# Designing a minibinder for an ATP-binding cassette domain

The target is an ATP-binding cassette domain-containing protein from Pseudomonadota.

Target sequence: MIEATHLYKHFGALTAVRDVSLRAADGRITGLLGPNGAGKSTTLRMLYTVLRPDAGDALIDGHSTVRSPLQAARRLGVLTHGAAIYPNLTARENILYFGALHGLTRAAARERAAELVGLLEMEEFADRRAKGFSQGERVKTALARALVHRPRNLVLDEPTNGLDVIAVRALRRLSRRPSLL

Starting binder, the first parent sequence: MSKEAIEFAEALSDLLPGYPIIVNSASDLSEEEALEEFDELLSDSGGAWDVYVPFSDGRAIDAEEAEELRKR

Structure prediction before any mutation:
């Protein structure tokens, strides 16, 4: 569960987020709709600990993004716009790099990456450089990377940029149990 | 929110049952357009979605608050 309470964020004289409270319940999809510049992305960046709020707090599975940011970040996977992956790395290397960023040991990251490659049906392309991947291959790589540290919560920050029907269909074909991801 | 973004989020929710998923729309909707799209999304989703509309003053509203605003 993700719970934000009275979030504030200022950039000089600009109030980017003013008194935002929201709750993303388990098993539900929560949409942020509205004008650009109304604080949608700024709110999300406070949730995935890229920005510190000036006031208020957010809890991810009860872990404060303010007081325990590393514990909160461990509970959250993030998919950014365009499924932006490192094109000169293989899909597997993209996953391993994020495993290291989240503090996984080399052995733990390798084991988890192999598990995700199997679960997301990435065997045919996992060891190819991501440059020139189809949108379906990019989406699977970005998703595996977002899940490497075993989060239980997900943020999609402007996911539609660069996505298409083929990428959606690639996800729809996967038969998966949540316990494996 | 685009049809592709809605379908993508729903596909992920099916793949990851029990996960809370937050989706930020890239669409630049007015507050009124966002409330209208919110009504359409709740109507069509079978109840899987919650929606927040951040207003120009930086405040977000939930489904209960949105419904109260529609009564005015």

Every structure and outcome here is a model's prediction, not a laboratory measurement.

## 1. P20S+L29V+A48E+V51A

Should I worry that P20S+L29V+A48E+V51A might wreck binding?

Prediction: No, it should enhance binding, and this variant becomes the parent sequence.

Unlike proline, binder Ser20 has a backbone NH to donate. It gains hydrogen bonds to the target's Arg152 backbone and to Asn153, plausibly extending the strand pairing. Binder Glu48 adds packing against target Ile29, Ala51 still touches target Leu33, and Val29 lacks the old leucine's backbone bond to target Gly34. No single edit can be credited.

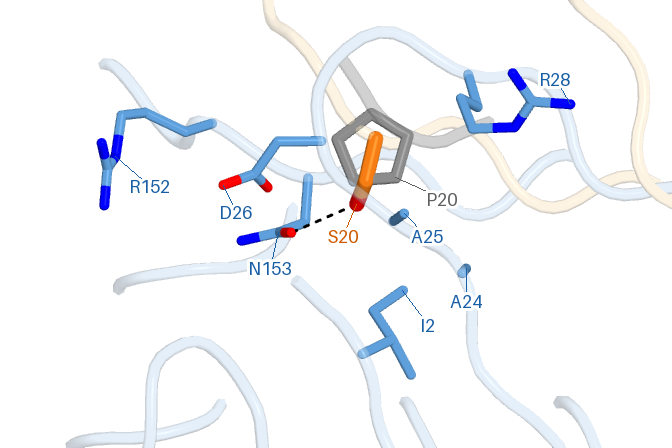
P20S near target Asp26, Arg152 and Asn153, with the old side chain gray, the new one orange and target residues blue. The close-ups each come from a single predicted structure, whose polar contacts are dashed; the description keeps to bonds found in a majority of the models.

## 2. A26P

Is the A26P variant worth pursuing?

Prediction: Not for binding, which is about unchanged, so the parent sequence stays.

Binder residue 26 lies in a loop and rests against target Glu158 as either alanine or proline. The loop appears to accommodate the rigid ring without benefiting from it.

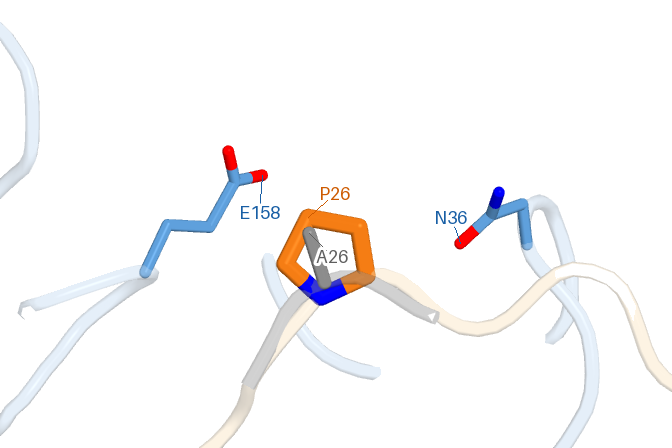
A26P with target Asn36 and Glu158.

## 3. E7D+E10Q+Y52Q+F55Y

Is E7D+E10Q+Y52Q+F55Y expected to raise or reduce affinity?

Prediction: It is expected to reduce affinity, and the edits are dropped.

In the binder's first helix, Asp7 takes over the salt bridge to target Arg172 from Glu10. On the second strand, Gln52 keeps its backbone pairing but loses tyrosine's contact with target Thr30 and its hydrogen bond to the target's Arg23 backbone. Binder residue 55 stays peripheral. Losing the Tyr52 ring may matter, though this variant does not isolate it.

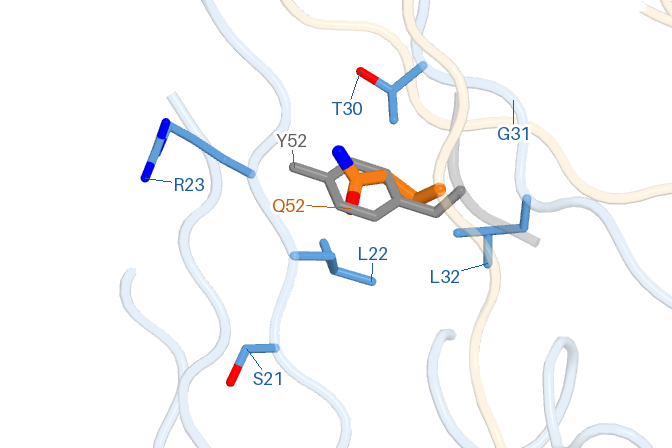
Y52Q with target Leu22, Arg23, Thr30 and Leu32.

## 4. E7Y+F8N+I22D+E48M

Is there reason to fear that E7Y+F8N+I22D+E48M will damage binding?

Prediction: Yes, binding is predicted to be far worse, and the parent sequence is kept.

The variant has no reliable placement on the target. In the parent sequence, binder Phe8 fills a hydrophobic patch including target Leu79, Val139, Leu156 and Leu171, while binder Ile22 sits among target Leu32, Leu44 and Leu47. Burying polar or charged groups there is probably costly, although the other edits may contribute.

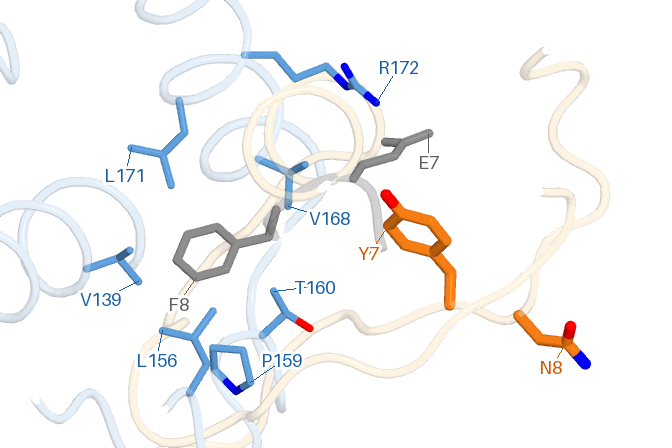
F8N and E7Y laid onto the parent sequence's pose, near target Val139, Leu156, Leu171 and Arg172.

## 5. G18Y

Does G18Y merit a follow-up for binding?

Prediction: No, modelled binding is far worse, so glycine stays.

Binder Gly18, in the loop after the first helix, makes a backbone hydrogen bond with target Gly27. Tyrosine loses it and leans against target Pro178 and Leu181, while binder Phe8 loses touch with target Leu79 and Val139. The turn may need glycine's backbone freedom to seat the helix.

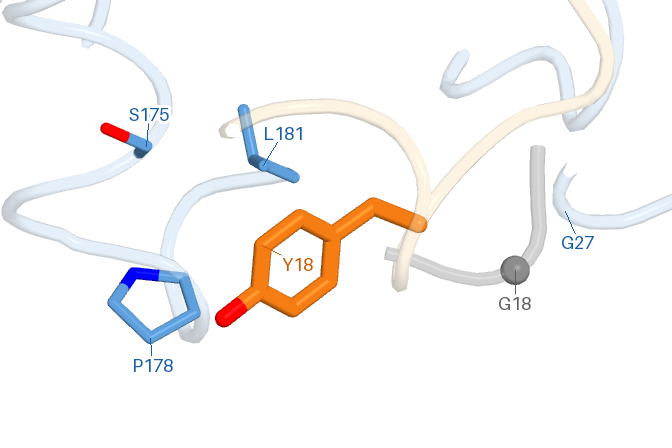
G18Y with target Gly27, Pro178 and Leu181.

## 6. Y52R

Should Y52R enhance affinity or reduce it?

Prediction: It should reduce affinity, and it is not carried forward.

Binder Arg52 preserves the hydrogen bonds to the backbones of target Arg23, Gly31 and Leu33, but no longer packs against target Thr30. A flat aromatic ring probably covers this stretch of target sheet better than a flexible, charged chain.

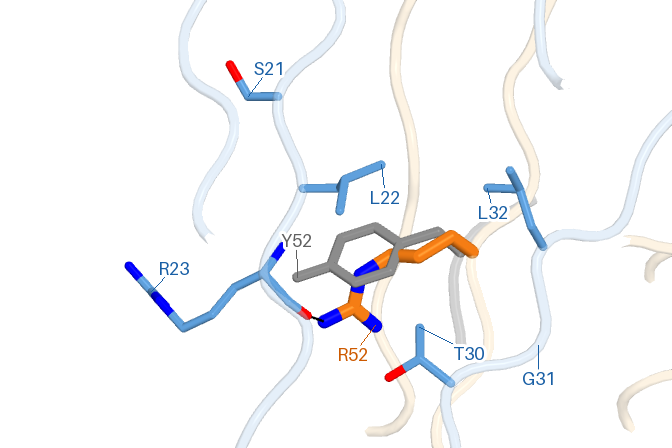
Y52R with target Leu22, Arg23 and Thr30.

## 7. E7F+Y19E+I22M+D28T

Might E7F+Y19E+I22M+D28T ruin binding?

Prediction: Yes, computed binding is far worse, and the edits are discarded.

Binder Tyr19 lies against target Leu147, Pro151, Arg152 and Leu154 and hydrogen-bonds to the Pro151 backbone. Of these, glutamate keeps only Arg152. Binder Met22 stays hydrophobic but exchanges target Thr30, Leu32 and Val155 for Ile2. Binder Phe7 touches target Arg172, and Thr28 remains marginal. Poorer nonpolar packing at 19 and 22 is a plausible cause.

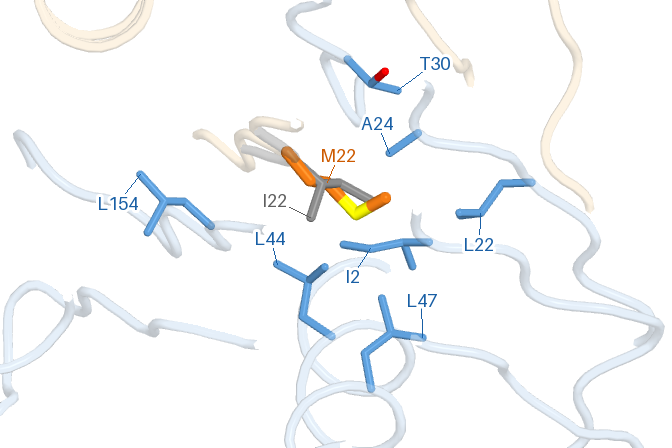
I22M with target Ile2, Leu22, Thr30, Leu44 and Leu47.

## 8. W49E

Is W49E worth taking further?

Prediction: No, it is expected to bind worse, so tryptophan stays.

Binder Trp49 begins the second strand, covering target Ile29 and Gly31 while its backbone hydrogen-bonds to target Arg28. Glutamate makes no lasting contact with the target. The broad indole ring seems to help hold this strand down in a way that a carboxylate cannot.

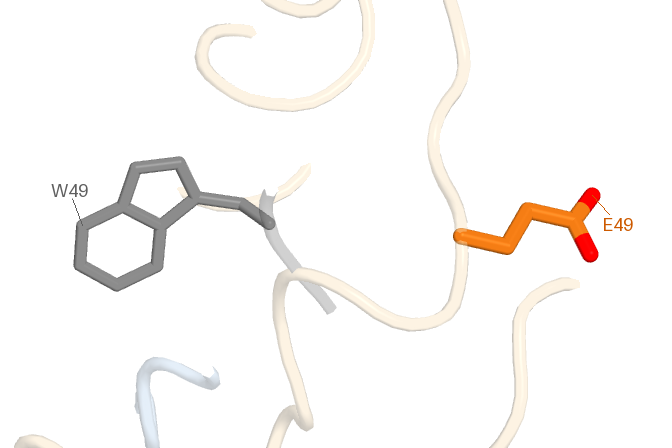
W49E with the old binder laid onto the new pose, where no target residue is near enough to draw.

## 9. F8L+L12K+A34G+E48Q

Which way is F8L+L12K+A34G+E48Q expected to move affinity?

Prediction: Sharply downward, and the parent sequence is unchanged.

No dependable pose emerges. In the parent sequence, binder Leu12 meets target Leu143 and Leu156, one helical turn from Phe8. Shrinking the phenylalanine and placing a charge beside it likely spoils the helix's hydrophobic face. Glycine at 34 could also loosen the binder's second helix, but the effects cannot be separated.

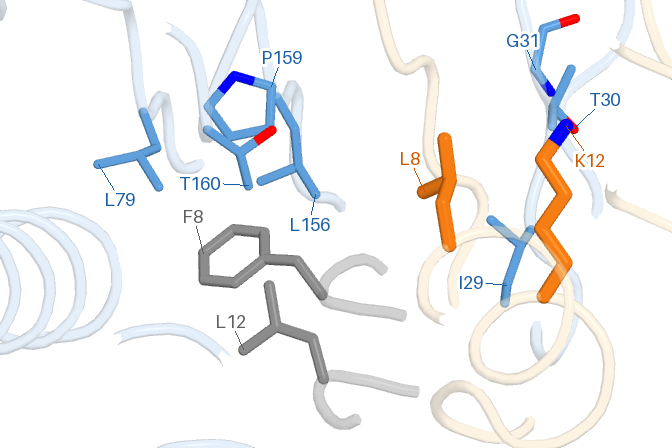
F8L and L12K laid onto the parent sequence's pose, near target Ile29, Leu79, Leu156 and Pro159.

## 10. F8A+A9R+S27A+A60R

Should I be concerned about binding with F8A+A9R+S27A+A60R?

Prediction: Yes, binding is predicted to fall steeply, and none of the edits is kept.

The variant's position on the target is uncertain. Alanine removes the binder's Phe8 ring and the Ser27 hydroxyl that bonds to the target's Gly34 backbone. Bulky arginines replace binder Ala9, near target Ile29, and Ala60, against target Val20. Both lost packing and crowding could contribute.

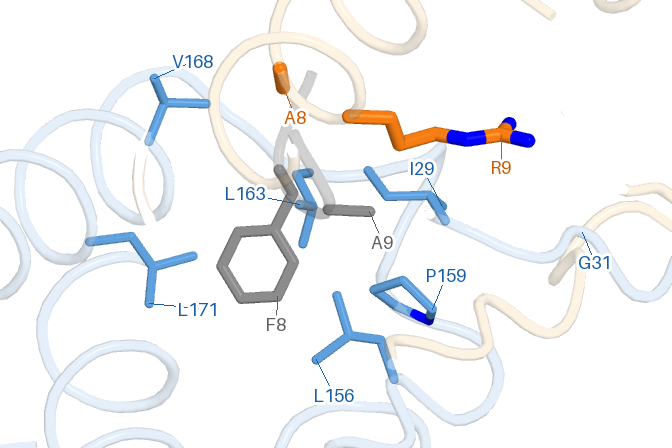
F8A and A9R with target Ile29, Leu156, Pro159 and Leu171.

## 11. F8L+I22R+Y52K+F55L

Is F8L+I22R+Y52K+F55L a variant to pursue?

Prediction: No, predicted binding is far worse, so it is set aside.

Binder Leu8 retains only target Leu156 and Pro159 from phenylalanine's patch. Binder Arg22 gains hydrogen bonds and a salt bridge to target Asp26, but abandons target Leu32, Leu44 and Leu47. Binder Lys52 loses target Leu22, and Leu55 stays peripheral. The new polar contacts apparently cannot repay the lost hydrophobic burial.

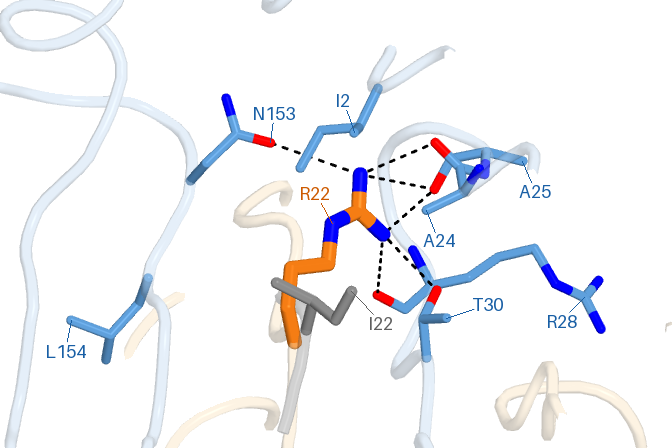
I22R with target Ala24, Ala25, Arg28, Thr30 and Asn153.

## 12. Y19D+I21Y+E48Y+D50Y

Is Y19D+I21Y+E48Y+D50Y likely to strengthen or weaken binding?

Prediction: It is expected to weaken binding greatly, and the parent sequence stands.

Binder Asp19 loses target Leu147 and Pro151, and Tyr21 trades target Leu156 for Leu154. Binder Tyr48 and Tyr50 both lose backbone bonds to target Ile29, and Tyr50 cannot form aspartate's salt bridge to target Arg28. Added aromatic bulk seems a poor substitute for these specific contacts.

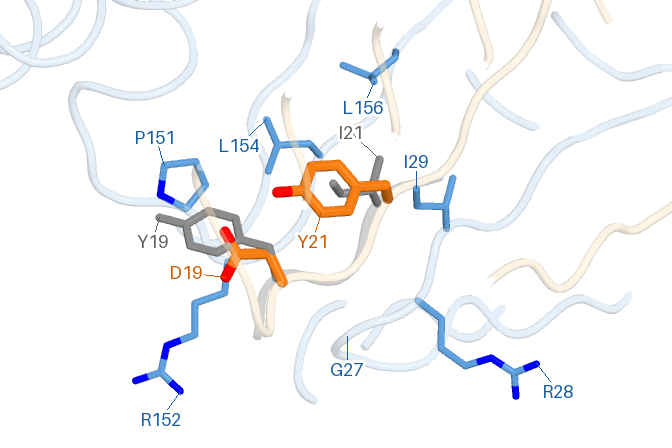
Y19D and I21Y with target Ile29, Pro151, Arg152, Leu154 and Leu156.

## 13. P54Q

I'm worried P54Q might wreck binding. Should I be?

Prediction: No, it should enhance binding greatly, and this variant becomes the parent sequence.

Binder Pro54, on the second strand, only packs against target Leu33, Ala38 and Lys40. Glutamine forms a backbone hydrogen bond with Leu33, while its side chain bonds to target Thr43 and the Ala38 backbone. The likely gain is twofold: a freed backbone NH extends strand pairing, and the amide suits this polar site.

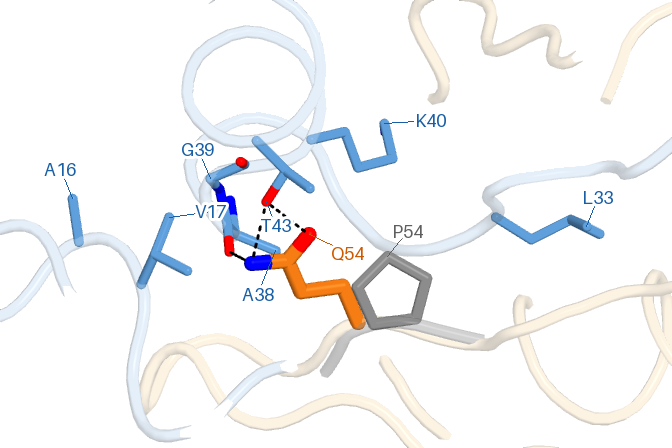
P54Q with target Leu33, Ala38, Gly39, Lys40 and Thr43.

## 14. Y52R

With Gln54 in place, is Y52R worth pursuing?

Prediction: No, it is modelled to bind worse, and tyrosine is retained.

Binder Arg52 again loses target Thr30, and this time also the hydrogen bond to the target's Arg23 backbone. The same result in both backgrounds supports a preference for the aromatic ring.

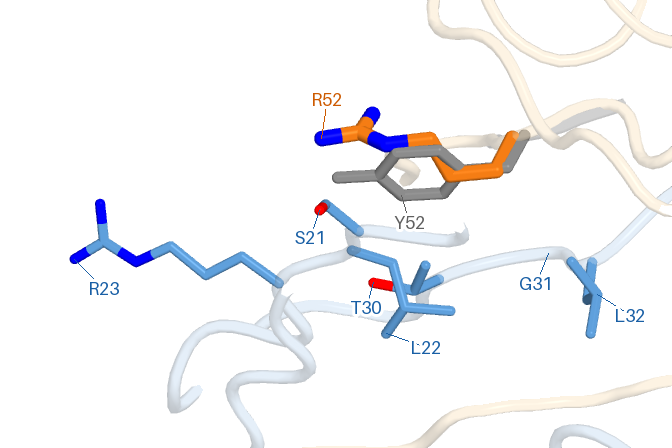
Y52R beside target Leu22, Arg23, Thr30 and Leu32.

## 15. R59Y

Is R59Y expected to be affinity-enhancing or affinity-reducing?

Prediction: Neither, as computed binding is about the same, so the parent sequence stays.

Binder residue 59, on the third strand, rests against target Arg18 either way. Tyrosine adds contact with target Asp19, and binder Asp57 gains a salt bridge to Arg18. These extra contacts bring no clear benefit, suggesting a tolerant position.

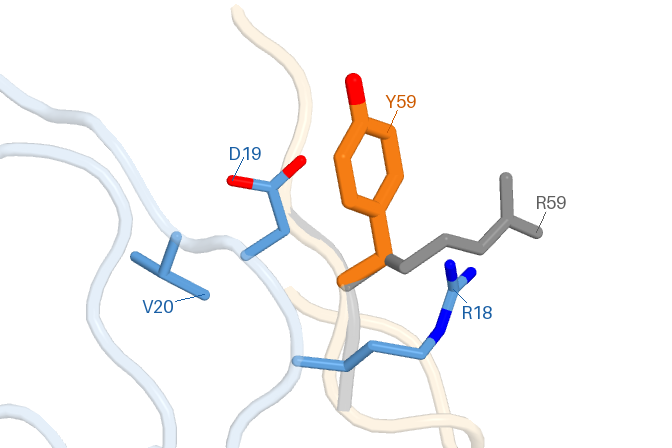
R59Y with target Arg18, Asp19 and Val20.

## 16. S20P+N24S+L41V+A51L

Could S20P+N24S+L41V+A51L harm binding?

Prediction: Yes, binding is predicted to worsen, and the edits are dropped.

Binder Pro20 gives up the hydrogen bonds to target Arg152 and Asn153. Binder Ser24, shorter than asparagine, loses the bond to target Ser41 and the packing against target Leu32, Lys40 and Leu44. Binder Val41 and Leu51 pick up target Leu33 and Gly31 respectively, which apparently does not offset the losses along the first strand.

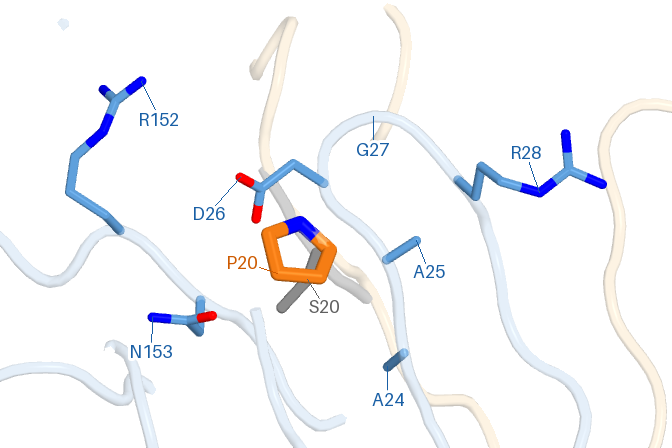
S20P with target Ala24, Asp26, Arg152 and Asn153.

## What this target wants from a binder

The best design comes from variant 13 and carries P20S+L29V+A48E+V51A+P54Q. It has a confidently modelled interface and is predicted to bind far better than the starting binder.

Final sequence: MSKEAIEFAEALSDLLPGYSIIVNSASDVSEEEALEEFDELLSDSGGEWDAYVQFSDGRAIDAEEAEELRKR

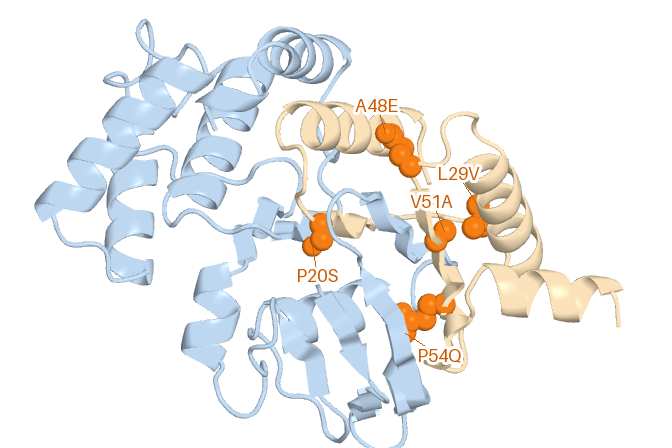
The final complex, with the target pale blue, the binder pale orange and side chains that differ from the start as orange spheres.

The predictions favor a binder that completes the target's sheet. Its first strand pairs with target residues 28–32 on one side and 152–158 on the other, and its second follows target residues 29–33. Binder positions 20 and 54 favor residues with a free backbone NH and a polar side chain, with the clearest evidence for Gln54.

Single edits also support keeping binder Gly18 in the turn and aromatic Trp49 and Tyr52 against the sheet. Combined edits suggest, less directly, keeping hydrophobic Phe8, Leu12 and Ile22, aromatic Tyr19, hydrogen-bonding Asn24, and acidic Asp50 opposite target Arg28. Binder positions 26 and 59 each tolerate the replacement tried.

The predictions argue against prolines that interrupt strand pairing, bulk at position 18, smaller or charged side chains at hydrophobic anchors, and trading buried packing for extra polar contacts.